Designing a minibinder against a YokE-like PH domain

The target is a YokE-like PH domain-containing protein from Sporocytophaga, possibly a single domain of it.

Target sequence: MQTIVNINTRFSEIGYQPNLGKIAFNDLAKSLRSDETILNVVEGAISNTLGVAIATDYRVFYVGVNKHHQPVLEQLIYDDIVGIEVTKSMFVSVELIVQTKSKKEIRLKGCDPERAAEMVELINLLIRENS

Starting binder sequence: MSEEEELELFFDNLNRISRLKKEKGYNPEEFDESSADGRAAELQQRIYHALEDGDYERARRYSEELVRLLRA

Here is the predicted structure of the unmutated complex.
């Protein structure tokens, strides 16, 4: 378990300023192991709402808020990820697509191109390390 | 304009805002009302409220205004 303070400190270290309210990260703080490190963060739209993909050294989290202002937290271990790719979206933004063994695609629209590219490299490395 | 297009343009504006803050040397750990006048802080609050209402047209409009403010 970690604290909101620890998470915000780590977000600052990697240059991420959240557009989600602090309540969205409460369940993430409870779920993180004390030795779990957030490595990268990519913000965008999941299912037409603001969301965040968070890669740690253990797993990928998806954090958001649904249309009823209820926090949403999902997780995906690297062993379940089949592939990850980036496609063009709009003027300066890209779409990040995660393919899973359950055949569910997870799409994050409106991503920063540089963070999305770093996320692809990071997840591909971690998939290899867990194969 | 479709709801999906409004939301995608909104995120495109957020990414522009992030790049503008980097170019101007703002501290990335703060979206910083104290380093800009209160207009930037007000726009950020209006963006949050528009998203809470599911009003992606307003979110896009306010984020466009914030891009213009940061470019000034």
């Amino acid at each position: 378990m970690q604290t909101i303070v620890n998470i915000n400190t780590r977000f600052s270290e990697i240059g991420y300023q959240p557009n989600l309210g602090k309540i969205a990260f409460n369940d993430l703080a409870k779920s993180l192991r004390s030795d779990e490190t957030i490595l990268n963060v990519v913000e965008g739209a999941i299912s037409n709402t603001l969301g965040v993909a968070i890669a740690t050294d253990y797993r990928v989290f998806y954090v958001g808020v649904n249309k009823h202002h209820q926090p949403v937290l999902e997780q995906l271990i690297y062993d379940d990820i089949v592939g990850i790719e980036v496609t063009k979206s709009m003027f300066v933004s890209v779409e990040l697509i995660v393919q899973t063994k359950s055949k569910k695609e997870i799409r994050l629209k409106g991503c920063d191109p540089e963070r999305a590219a770093e996320m692809v490299e990071l997840i591909n490395l971690l998939i290899r390390e867990n194969s | 304009m479709s709801e999906e297009e409004e939301l995608e343009l909104f995120f495109d504006n957020l990414n522009r805002i992030s790049r503008l803050k980097k170019e101007k040397g703002y501290n990335p750990e703060e979206f910083d009302e104290s380093s800009a006048d209160g207009r930037a802080a007000e726009l950020q609050q209006r963006i949050y409220h528009a998203l809470e209402d599911g009003d992606y047209e307003r979110a896009r409009r306010y984020s466009e205004e914030l891009v213009r403010l940061l470019r000034a």

All structures and outcomes here are computed predictions, and none is a laboratory measurement.

With the starting binder as the template, what happens if we swap its Asn15 to Phe, Arg16 to Met and Glu30 to Lys?

Prediction: The swaps destabilize the complex, and the design has no reliable placement. In the template's first helix, Asn15 hydrogen bonds to target Ser93 and the backbone of Gly110 and Cys111, while Arg16 rests against target Val92. Glu30, in a loop, has no steady partner. Phenylalanine's side chain cannot make those hydrogen bonds, which is a plausible cause.

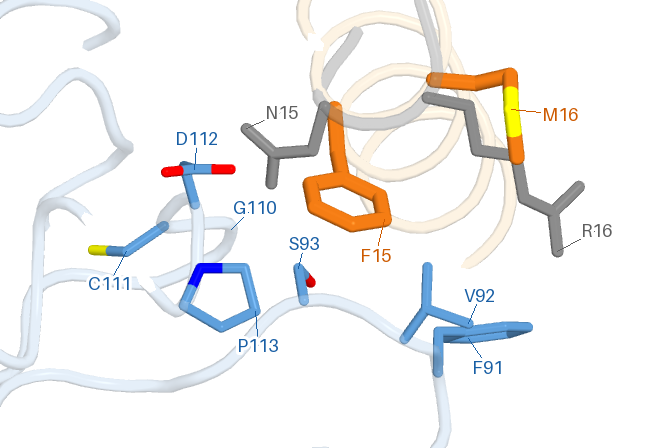
Asn15 to Phe and Arg16 to Met near target Val92, Ser93 and Gly110, with old side chains gray, new ones orange and target residues blue. Dashes in these pictures mark polar contacts in a single prediction; some don't hold up in repeat predictions, and the text doesn't count them.

What about Leu7 to Ile, Asp12 to Glu and Pro28 to Glu?

Prediction: A large stabilization is expected, and this design becomes the template. Binder residue 7 shifts from target Ala45 to Leu50, staying against Asn48. Glu12 keeps the aspartate's hydrogen bonds to target Ser93 and the backbone of Val92 and Ser93, and adds one to the backbone of Phe91. Its extra length may let it engage more of that loop. Glu28 only grazes target Gln17. No swap can be credited alone.

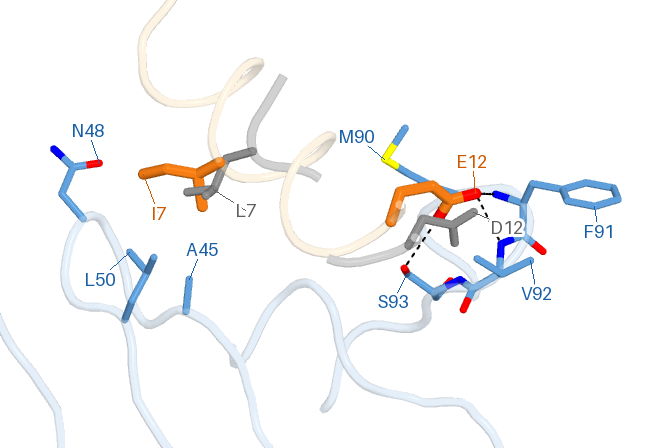
Asp12 to Glu and Leu7 to Ile, with target Asn48, Leu50 and Met90 through Ser93.

How does the single swap Lys21 to Asn fare?

Prediction: It greatly destabilizes the complex, leaving the binder's position uncertain. Lys21, in the first helix, only brushes target Gln17, so contacts do not explain this. Asparagine's lower preference for helices may contribute.

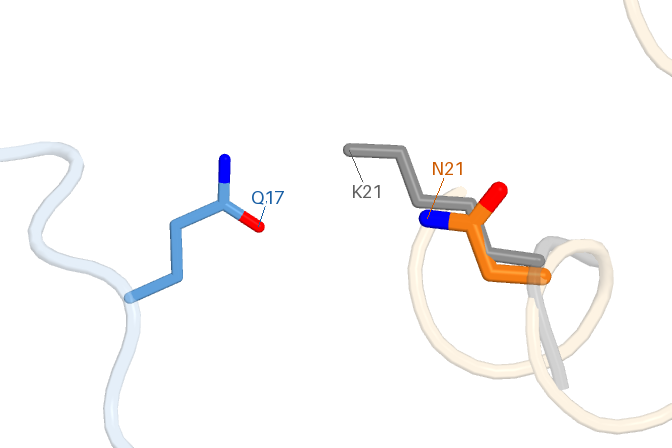
Lys21 to Asn, laid onto the template's pose, beside target Gln17.

Suppose we swap Glu3 to Gln, Glu12 to Leu and Asn15 to Phe?

Prediction: The complex is strongly destabilized, with no dependable arrangement. Glu3 forms a salt bridge with target Lys67, which neutral glutamine cannot. Binder Glu12 and Asn15 both hydrogen bond to target Ser93 and nearby backbone, and hydrophobic replacements would probably leave those groups unsatisfied.

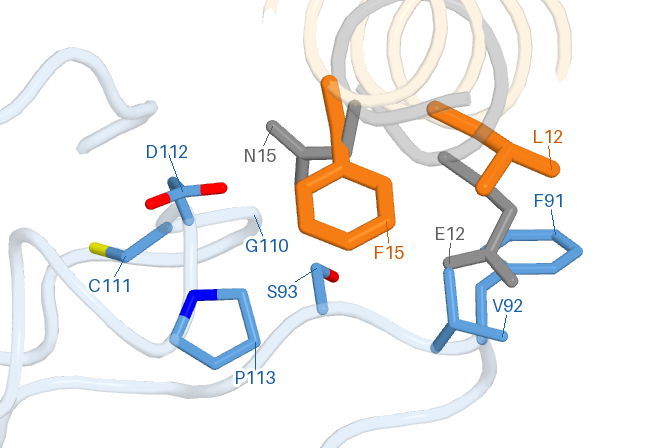
Asn15 to Phe and Glu12 to Leu, with target Phe91, Val92, Ser93 and Gly110.

In the second helix, what does Glu52 to Met do?

Prediction: It destabilizes the complex by a wide margin. Glu52 lies against target His69 and hydrogen bonds to it through the binder's backbone, whereas methionine lies against target Val65. Contacts also disappear at binder Glu3, Phe10 and Asn15, suggesting that the new side chain shifts how the whole binder sits.

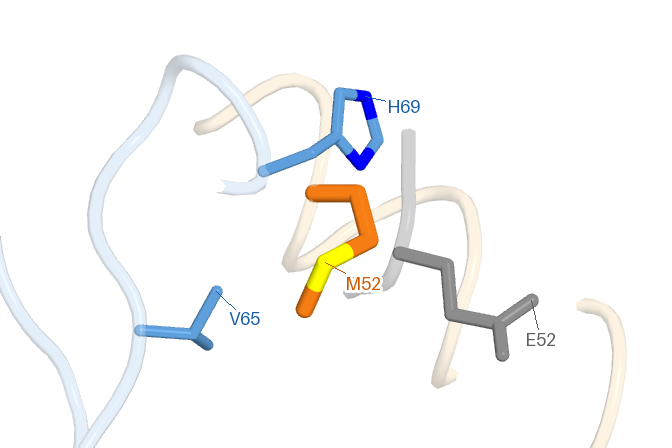
Glu52 to Met, with target Val65 and His69.

What follows from Glu8 to Gln, Phe11 to Gly and Asn15 to Arg?

Prediction: Stability falls sharply, and no trustworthy placement emerges. The swaps remove the charge that pairs Glu8 with target Lys109, the Phe11 ring that covers target Leu20, Ala45, Leu50 and Gly110, and the compact amide of Asn15. Glycine also tends to loosen helices. Any of these could be responsible.

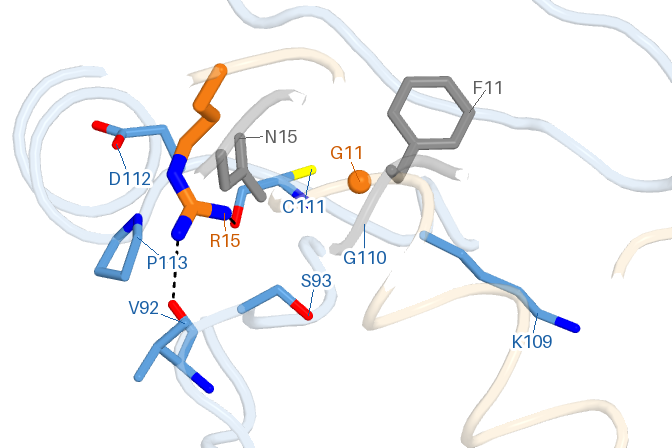
Asn15 to Arg and Phe11 to Gly, with target Ser93, Lys109, Gly110 and Asp112.

And if the only swap is Glu12 to His?

Prediction: The complex is much less stable. Histidine still touches target Phe91 and Val92, but all the glutamate's hydrogen bonds are gone, and binder Asn15 loses its hold on Val92. New contacts at binder Leu9, Phe10 and Leu14 do not compensate. This target loop appears to need hydrogen bonding from position 12, which a carboxylate supplies well.

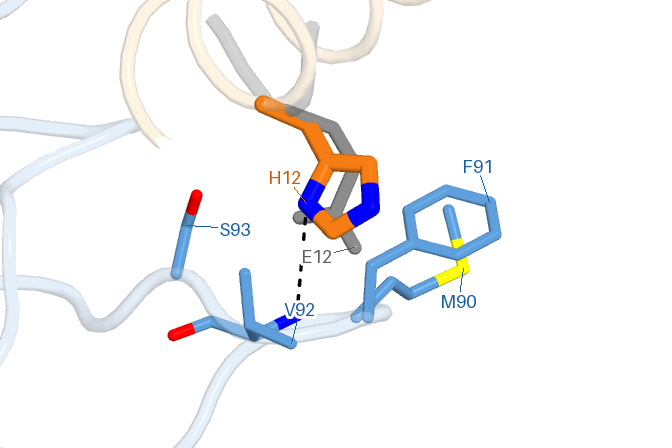
Glu12 to His, with target Met90, Phe91, Val92 and Ser93.

Where do Glu3 to Asp, Ile7 to Leu and Arg19 to Tyr take us?

Prediction: Together they destabilize the complex. The shorter Asp3 loses target Asn48 and Lys67, Leu7 moves from target Asn48 and Leu50 to Ala45 and Thr49, and Tyr19 gives up the arginine's contact with target Val92. Even chemically similar side chains can differ in reach and shape, though the losses cannot be ranked here.

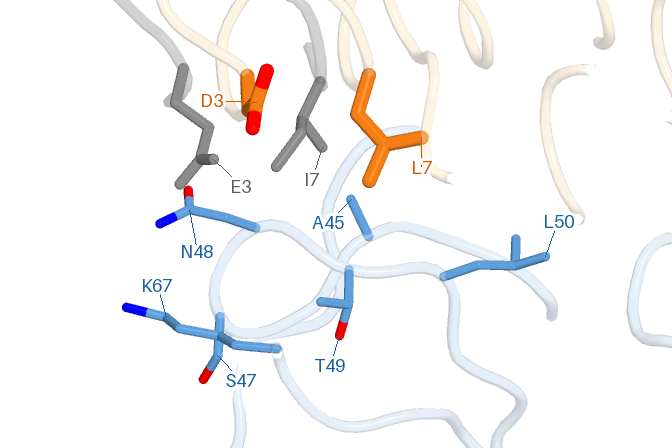
Ile7 to Leu and Glu3 to Asp, with target Ala45, Asn48, Thr49, Leu50 and Lys67.

What would Glu28 to Phe, Glu52 to Pro and Tyr56 to Trp do?

Prediction: They bring a large destabilization and an unresolved binding position. Glu28 has little contact to lose, while Tyr56, in the third helix, touches target Leu50 and Lys67 and hydrogen bonds to the Asn48 backbone. Proline is a likely culprit, since it could distort the second helix where Glu52 meets target His69.

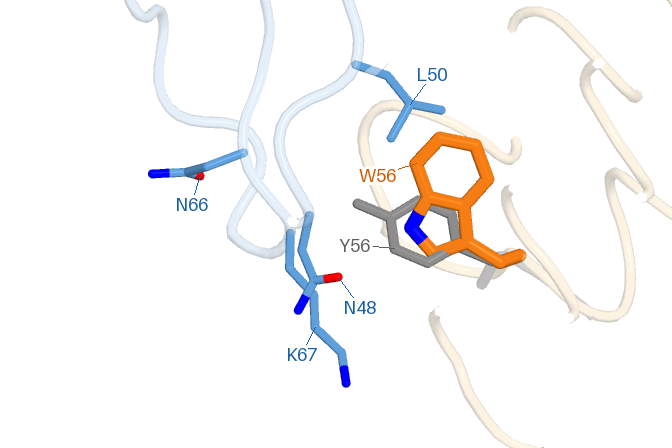
Tyr56 to Trp, laid onto the template's pose, with target Asn48, Leu50 and Lys67.

How about Ile7 to Glu, Asn15 to His and Glu28 to Pro?

Prediction: These are strongly destabilizing, and the binder cannot be placed with confidence. A charge replaces the isoleucine against hydrophobic target Leu50. Histidine is polar, but its ring may not fit where Asn15 bonds to target Ser93 and Gly110. Pro28 simply restores the starting residue.

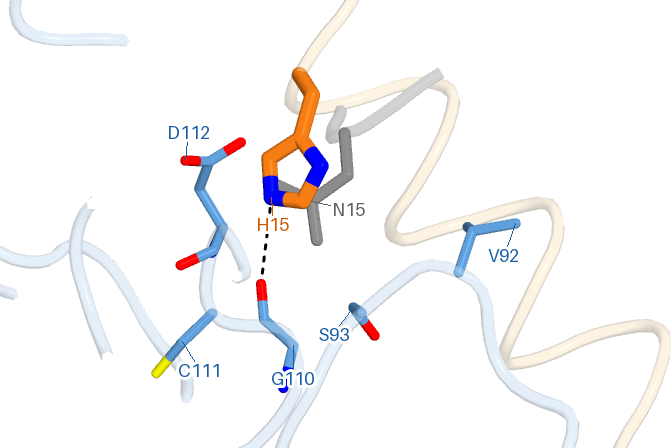
Asn15 to His, with target Val92, Ser93, Gly110 and Asp112.

What does Leu14 to Lys do on its own?

Prediction: It stabilizes the complex and is carried into the template. Leu14, in the first helix, has no steady target contact, whereas lysine forms a salt bridge with target Glu43. Binder Arg16 also settles against target Val92. The gain probably comes from giving an idle position the length and charge to reach an acidic neighbor.

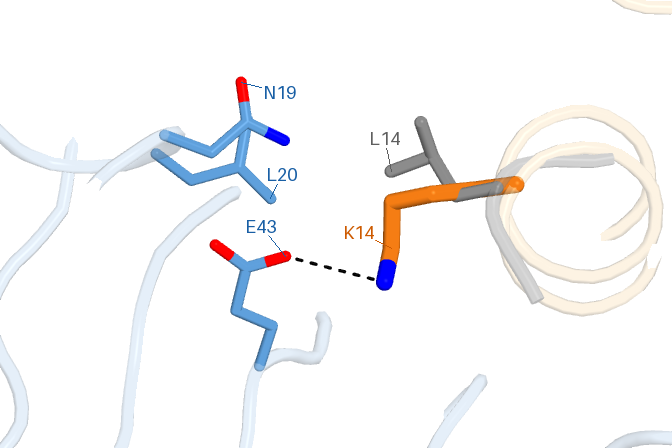
Leu14 to Lys, with target Asn19, Leu20 and Glu43.

Now consider Phe11 to Leu, Ser18 to Leu and Lys22 to Arg: what results?

Prediction: The complex gains stability, so all three swaps join the template. Leu11 keeps only target Gly110 from phenylalanine's broad footprint. Leu18 reaches target Asp112, where serine had no steady contact. Arg22 retains lysine's salt bridge to target Glu114 and adds Asp112, despite the like charge of target Arg115 nearby. Arginine's broad charged tip suits neighboring acids, so gains here may outweigh the losses at position 11 and the lost bond from binder Glu52 to target His69. The individual effects remain unknown.

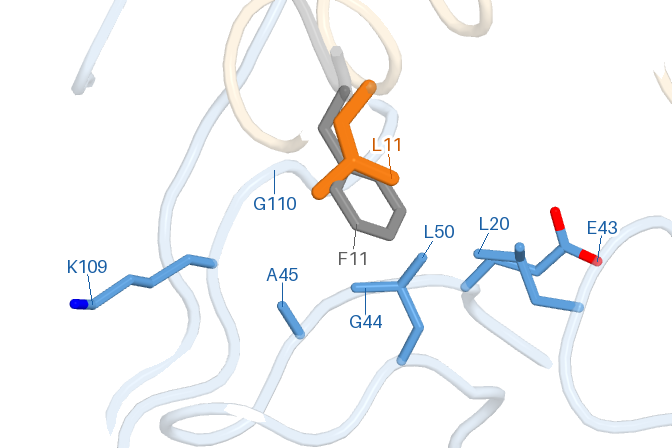
Phe11 to Leu, with target Leu20, Ala45, Leu50 and Gly110.

What comes of Glu8 to Asp, Tyr48 to Asn and Tyr56 to Trp?

Prediction: Stability is about unchanged, and the template stays. Asp8 gains a salt bridge with target Lys109, where Glu8 now only skims target Met90. Binder residue 48, in the second helix, loses most of its contact with target Asn19, and Trp56 touches target Leu50 as tyrosine does. Gains and losses may cancel.

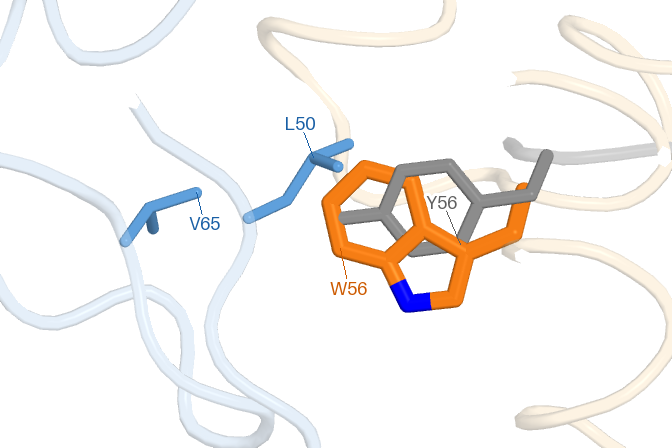
Tyr56 to Trp, with target Leu50 and Val65.

What if we swap Ile7 to Glu, Glu12 to Asp and Arg22 to Leu?

Prediction: A severe destabilization follows, without a credible placement. Position 7 again puts charge by target Leu50, Asp12 has less reach toward target Phe91, and Leu22 cannot pair with target Asp112 or Glu114. The starting binder docks with Asp12, so that swap seems unlikely to be the whole cause.

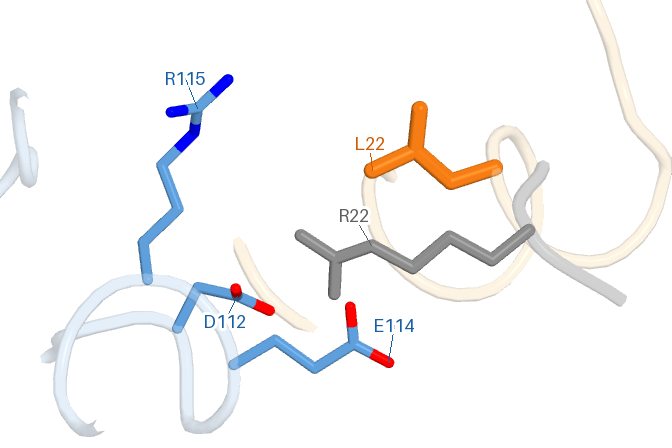
Arg22 to Leu, laid onto the template's pose, with target Asp112, Glu114 and Arg115.

How do Asn15 to His, Gln44 to Ile and Asp53 to Asn fare?

Prediction: They greatly destabilize the complex and leave its arrangement in doubt. In the second helix, Gln44 and Asp53 make only glancing contact with target Asn19 and His69, respectively. Suspicion therefore falls on losing Asn15 and its bonds to target Ser93, Gly110 and Cys111.

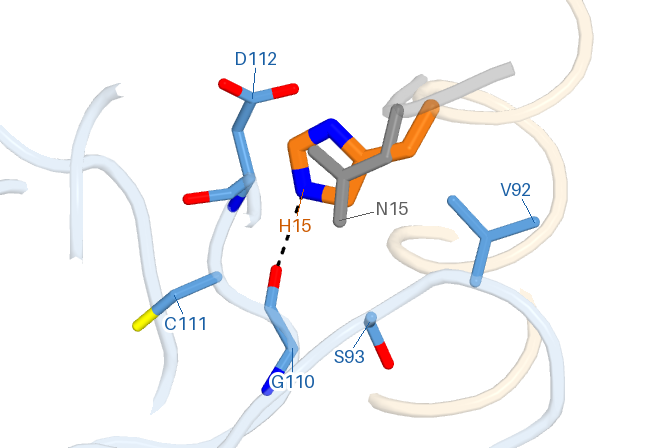
Asn15 to His, with target Ser93, Gly110, Cys111 and Asp112.

What is the effect of Phe10 to Ile?

Prediction: The swap is destabilizing. Phe10 only grazes target Leu20, and isoleucine makes no steady contact, while binder Glu28, Gln44 and Tyr48 actually gain contacts. The interface offers little explanation; perhaps the ring supports the binder's own fold.

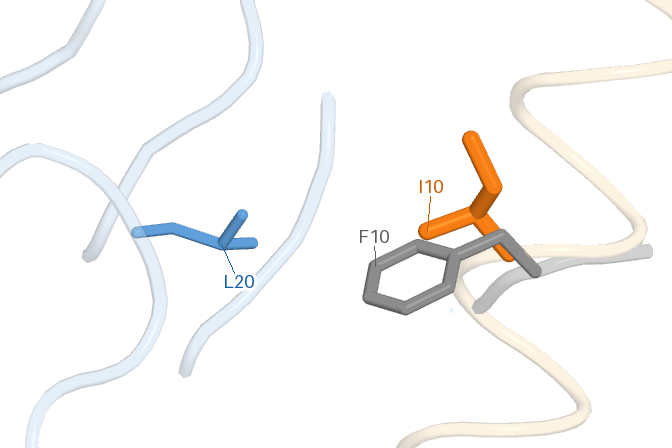
Phe10 to Ile, beside target Leu20.

And Tyr56 to Trp by itself?

Prediction: It leaves stability essentially level, and the template is kept. The larger ring loses steady contact with target Leu50, and some contacts from binder Asn15, Glu28 and Glu29 lapse. In this template, position 56 appears to tolerate either ring.

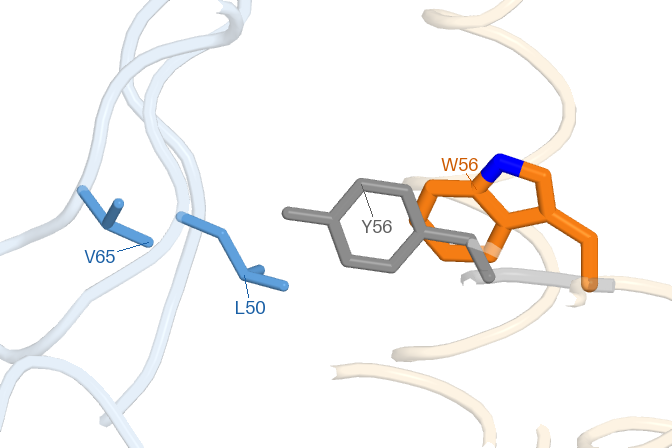
Tyr56 to Trp, shown with target Leu50 and Val65.

The best design overall carries Leu7 to Ile, Phe11 to Leu, Asp12 to Glu, Leu14 to Lys, Ser18 to Leu, Lys22 to Arg and Pro28 to Glu. Its interface is modelled with confidence, and its complex is predicted to be far more stable than the starting one.

Final binder sequence: MSEEEEIELFLENKNRILRLKREKGYNEEEFDESSADGRAAELQQRIYHALEDGDYERARRYSEELVRLLRA

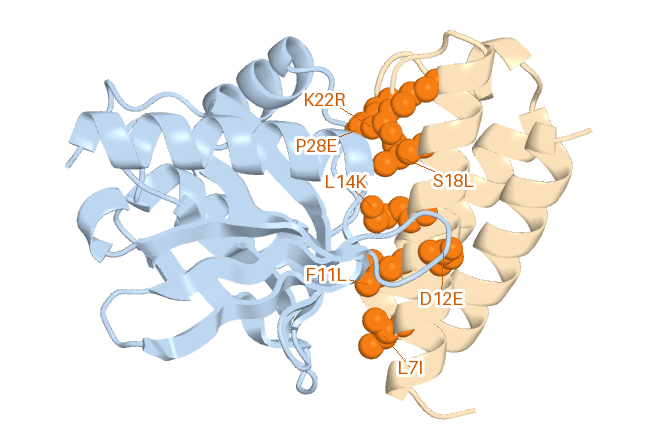
The final complex, with the target pale blue, the binder pale orange and side chains that differ from the start as orange spheres.

So what does this target want? The predictions favor a first helix that hydrogen bonds to the target's exposed backbone, using Glu12 at target Phe91 through Ser93 and Asn15 at target Ser93, Gly110 and Cys111. Every design replacing Asn15 fares worse, though always alongside other swaps. They also favor long, positive side chains facing acids: Lys14 at target Glu43, and Arg22 at target Asp112 and Glu114. Nonpolar contact comes from Ile7 at target Leu50, Leu11 at Gly110 and Leu18 at Asp112, with binder Arg16 and Arg19 lying against target Val92.

The predictions argue against histidine at binder position 12 and, less directly, against bulky replacements at 15, charge at 7, and glycine or proline within the helices. They also favor keeping binder Phe10, Lys21 and Glu52, since a swap at each lowers computed stability despite their sparse contacts in the final design.